# Fitting a minibinder to an acidic and aromatic integrase surface

This site poses a mixed chemical problem. Glutamates, which need water or polar partners, lie beside aromatic rings that invite nonpolar cover, and a binder has to accommodate both across helices, strands and loops. The target is an integrase DNA-binding domain-containing protein from Acinetobacter, or possibly one domain of it.

Target sequence: MTKQAVKITKTTLNFAERRKLKVVVDDENKVVYLFKEKNKKRWLISYEINNRGLFFKKSYLPQIIKEELPYWIETDQHHREVIDFIGQELKKIASKN

Starting binder: QPPPFSLSDLVVRPAFNSYKFTVRTRDGDILRAELRRDPLSEPETPVAVMYRGRRVEARIPADGSGDLSPEQIRQVLRLMVELARQ

All structures and effects on binding described here are computed, not measured. Each variant is built on, and compared with, the best design so far, called the parent sequence.

## Contacts with the target's helices

F16R is predicted to be unfavorable for binding. From a binder loop, F16 rests against target E68, E81, V82 and F85, while its backbone hydrogen-bonds to E68. Arginine might seem suited to the glutamates, but it probably replaces the ring poorly beside valine and phenylalanine. The variant has no reliable bound structure to confirm this.

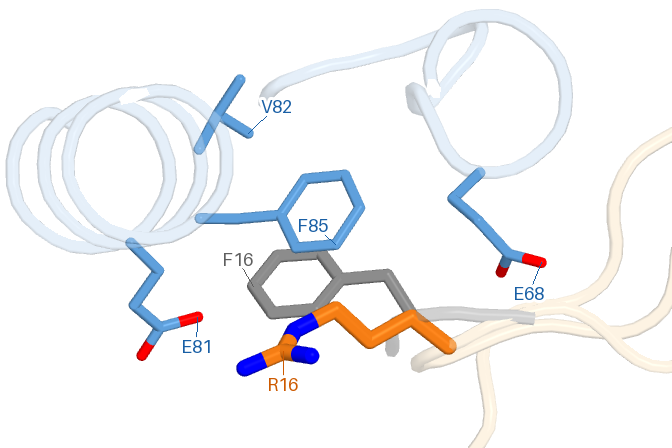
F16R near target E68, E81, V82 and F85, with the old side chain in gray, the new one in orange and target residues in blue. In every panel, a dashed line is a polar contact in that particular model; some don't hold up in repeat predictions, and the text doesn't count them.

Carrying R36N, the binder is expected to bind more weakly than the parent sequence. R36, on binder strand 3, lies against target H78, hydrogen-bonds to it and forms a salt bridge with E81. The new pose is uncertain, but short, neutral asparagine presumably lacks both the reach and the charge for that job.

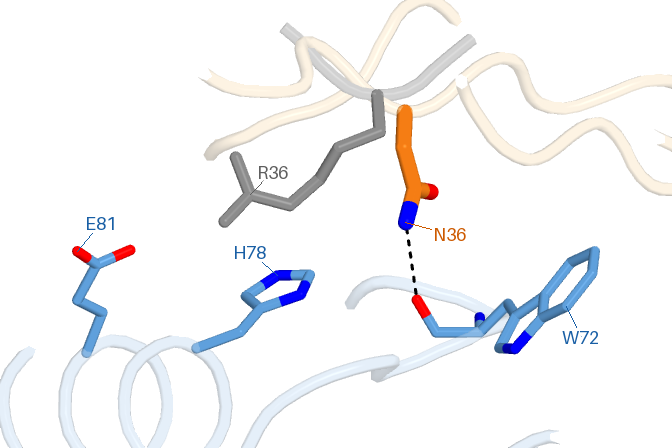
R36N beside target W72, H78 and E81.

Introduced together, R36P+M50S compromise the predicted affinity. They remove the same arginine along with the strand 4 methionine that touches target Y71, and no dependable pose emerges. Proline may also distort the strand, though the loss cannot be assigned to either substitution alone.

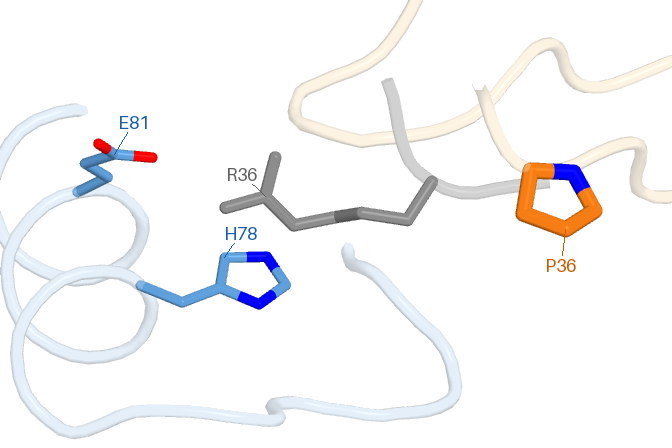
R36P beside target H78 and E81.

F16R+E57I is computed to be unfavorable. Besides losing the loop's ring, the binder gives up a strand 5 glutamate that pairs with target R52 and lies against F55 and W72. The new contacts are unclear, but F16R is harmful alone and could account for the result.

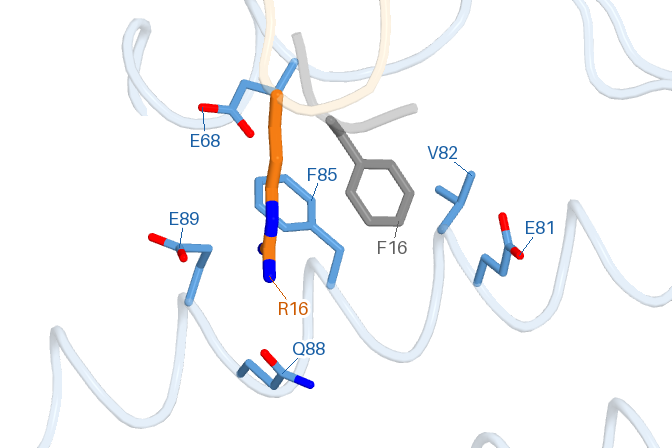
F16R with target E68, E81, V82, F85, Q88 and E89.

## The aromatic patch and its charged rim

With E57G, the binder is predicted to bind about as well as the parent sequence, which remains the starting design. Glycine gives up the salt bridge and aromatic contacts, but its backbone hydrogen-bonds to target R52. Binder A48 now meets target W72, and binder K20 shifts its packing from E68 to Y71. These gains may offset the losses.

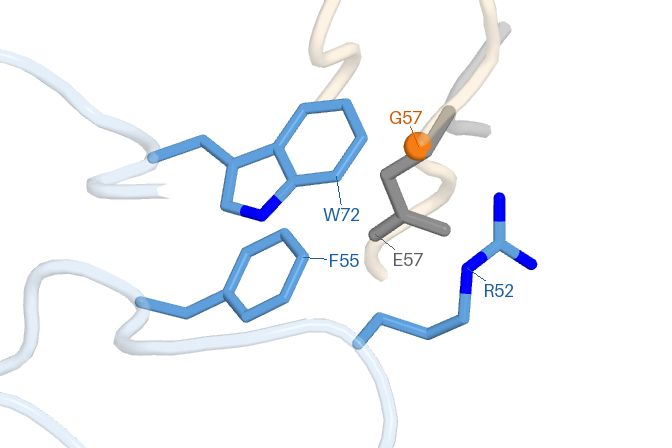
E57G among target R52, F55 and W72.

L31A+E57I improves the modelled affinity, and both substitutions enter the parent sequence. Binder position 31, on strand 3, has no lasting target contact before or after. I57 trades the salt bridge for packing against target R52 while still covering F55 and W72, and binder A48 also reaches W72. A branched hydrocarbon plausibly suits these rings better than a carboxylate does.

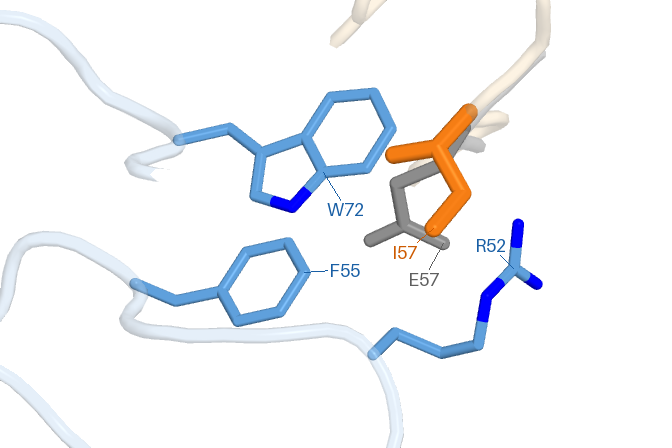
E57I among target R52, F55 and W72.

A48L is predicted to be strongly unfavorable. The alanine on binder strand 4 sits against target W72, and with leucine the binder cannot be placed reliably. The likely reason is that the space fits a methyl group and little more.

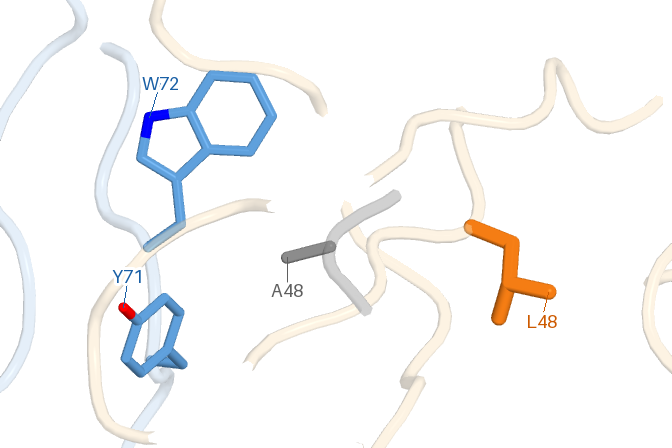
A48L near target Y71 and W72, with the variant laid onto the earlier design's pose.

Carrying M50V, the binder is expected to be far weaker than the parent sequence. Flexible M50 reaches target Y71, whereas valine is shorter and branches close to the backbone. It may fall short of the ring, although its bound geometry is unresolved.

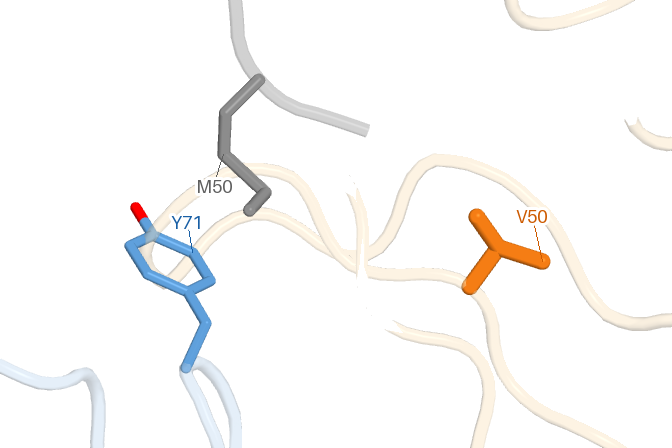
M50V near target Y71, with the variant superimposed on the earlier design's pose.

Introducing R59E severely compromises the computed affinity. R59, on binder strand 5, forms a salt bridge with target E74, while glutamate only grazes target M1 and K3 and is probably repelled by E74. Binder R13, N17 and R55 also lose polar interactions, which new contacts from K20 and R32 apparently cannot make up for.

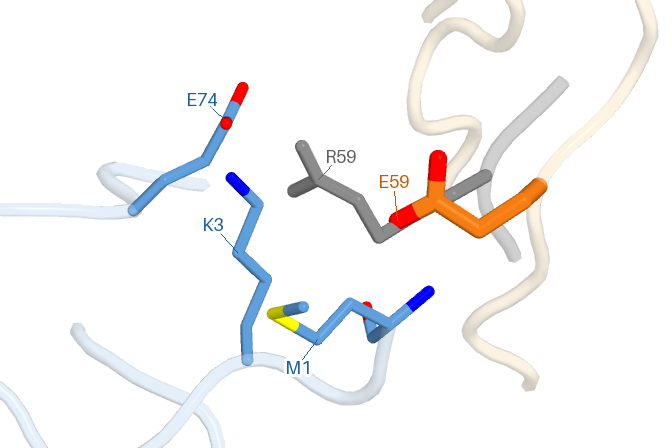
R59E with target M1, K3 and E74.

P46V is modelled as highly unfavorable. This proline on binder strand 4 nestles against target W72 and E74, and the valine variant has no convincing pose. The compact ring may matter for its fit, for its restraint of the backbone, or for both.

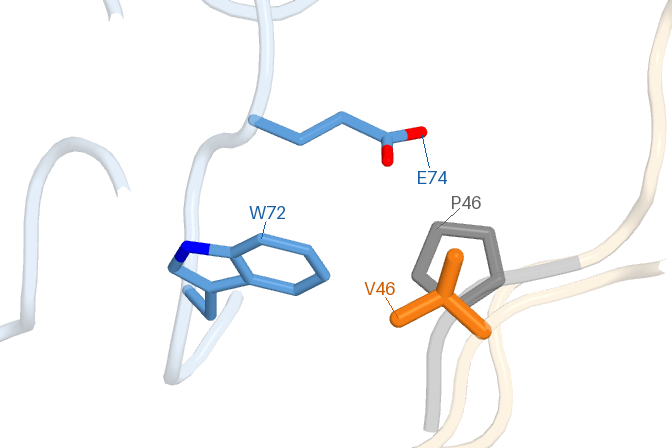
P46V beside target W72 and E74.

With the reversion I57E, the binder is predicted to be weaker than the parent sequence. Glutamate recovers its salt bridge with target R52 and still touches F55 and W72, while target E74 switches partners from binder R59 to R36. Because A31 stays in place, this comparison isolates a benefit from isoleucine, probably its nonpolar cover of the rings.

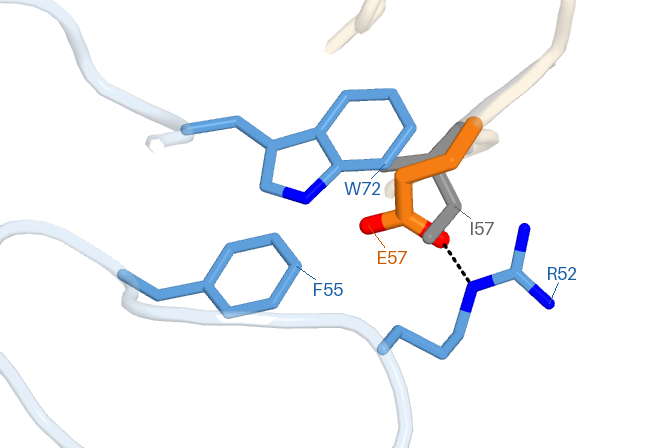
I57E among target R52, F55 and W72.

## The binder's loops and the contacts around target Y71 and E74

Introduced into the binder, N17D improves the predicted affinity and is carried forward. N17, in the loop beside F16, hydrogen-bonds to target H78 and E81. Aspartate keeps only the bond to H78, and F16 gains contact with target P70. A charged acceptor may suit the histidine better, or the loop may settle more snugly.

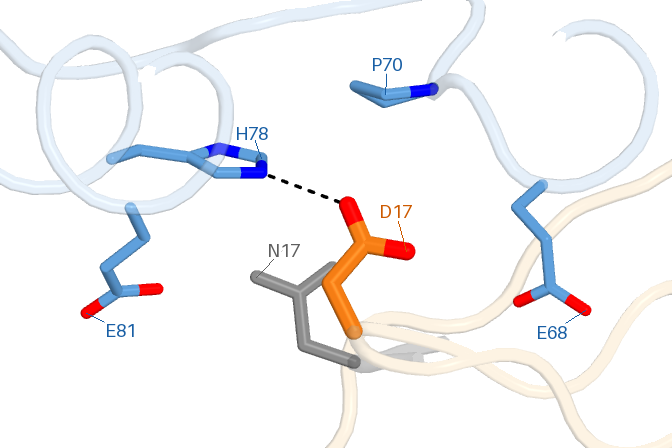
N17D with target E68, P70, H78 and E81.

E34M+R55V is computed to be very unfavorable. Binder E34, on strand 3, lies against target P70 and Y71 and hydrogen-bonds to the backbone of Y71 and W72. Binder R55, on strand 5, covers F55 and Y71 and hydrogen-bonds to the tyrosine. Nonpolar replacements are unlikely to preserve those bonds, but the pose is uncertain and the two effects cannot be separated.

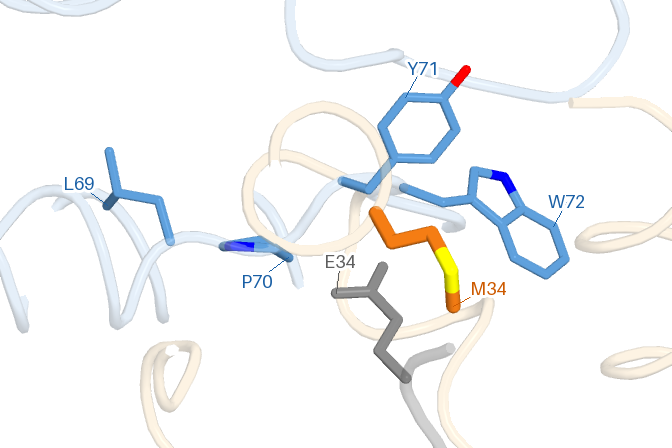
E34M near target L69, P70, Y71 and W72, with the variant placed on the earlier design's pose.

Carrying E42L, the binder is expected to bind more strongly, and it becomes the parent sequence. Neither side chain at this binder loop position touches the target consistently, so the contacts do not explain the gain.

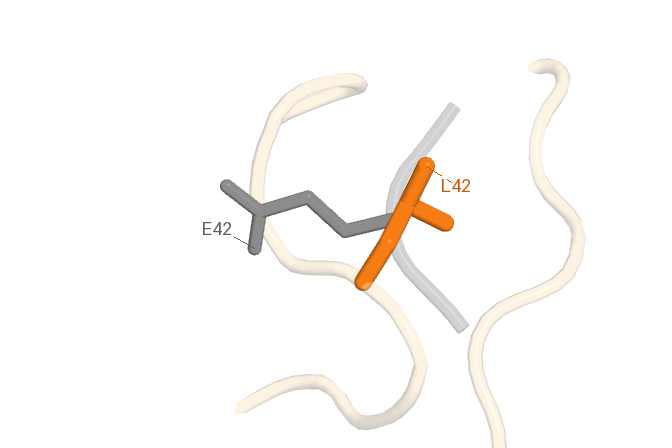
E42L, with no target residue close enough to draw.

P39S compromises the modelled affinity. This binder loop position also makes no persistent target contact in either form. Elsewhere, binder R13 loses its salt bridge to E68, F16 its contact with P70, and R36 its hydrogen bond to H78, although R13, R32 and R55 find new contacts. Proline may help indirectly by holding the loop in shape.

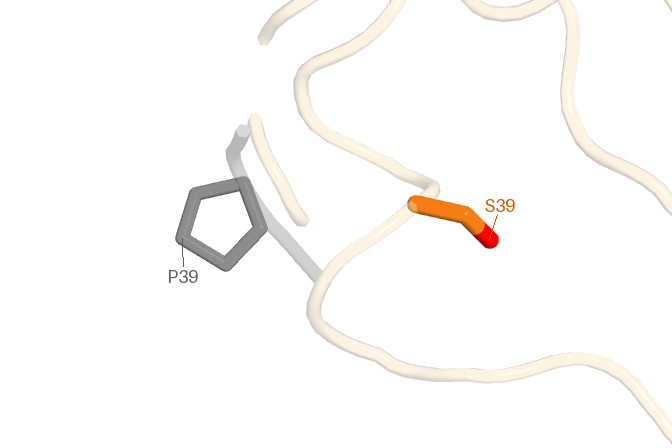
P39S, with the old binder laid onto the new pose and no target residue near enough to draw.

R59Q is predicted to be unfavorable. Glutamine loses the salt bridge to target E74 and merely brushes target M1, while binder R36 pairs with E74 instead. The penalty is milder than that of R59E in its own parent sequence, consistent with losing an attraction without adding a repulsion.

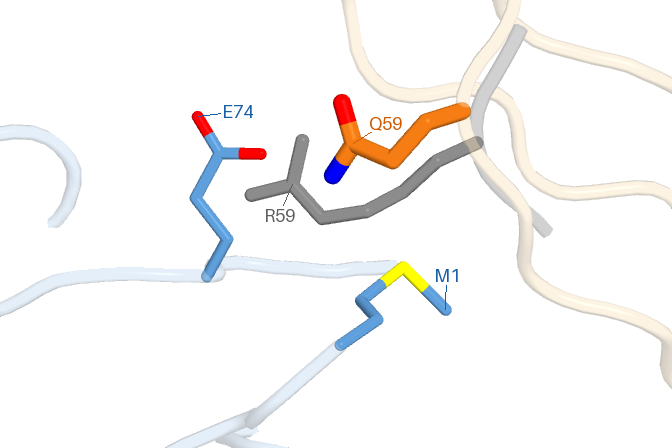
R59Q with target M1 and E74.

## The interface as a whole

The best design carries N17D+L31A+E42L+E57I. It is predicted to bind far better than the starting binder, and its interface is modelled with confidence.

Final binder: QPPPFSLSDLVVRPAFDSYKFTVRTRDGDIARAELRRDPLSLPETPVAVMYRGRRVIARIPADGSGDLSPEQIRQVLRLMVELARQ

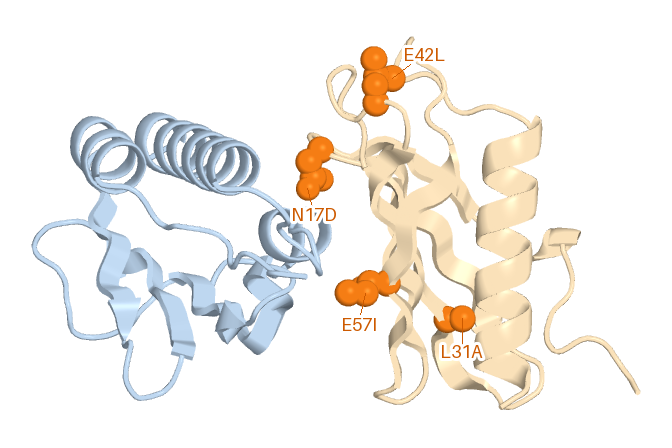
The final complex, with the target in pale blue, the binder in pale orange and side chains that differ from the start as orange spheres.

Over the target's F55, Y71 and W72, the predictions favor closely fitted nonpolar binder residues: proline at 46, small alanine at 48, long methionine at 50 and isoleucine at 57. Against the target's helices, they favor an aromatic ring at binder position 16, with aspartate at 17 to meet H78.

Around that packing, the preferred binder has arginines at 36 and 59 to pair with target E81 and E74. It also keeps the hydrogen-bonding E34 and R55, which are tested only together. Binder R13 and K20 engage target residues 67 to 69, but their importance is untested. Away from direct contact, proline at 39 and leucine at 42 are favored.

The predictions argue against adding bulk at 48, shortening 50, replacing the prolines at 39 or 46, or removing the positive charge at 36 or 59. They also caution against choosing a residue just because an opposite charge is nearby: at both 16 and 57, the nonpolar side chain is the favored one.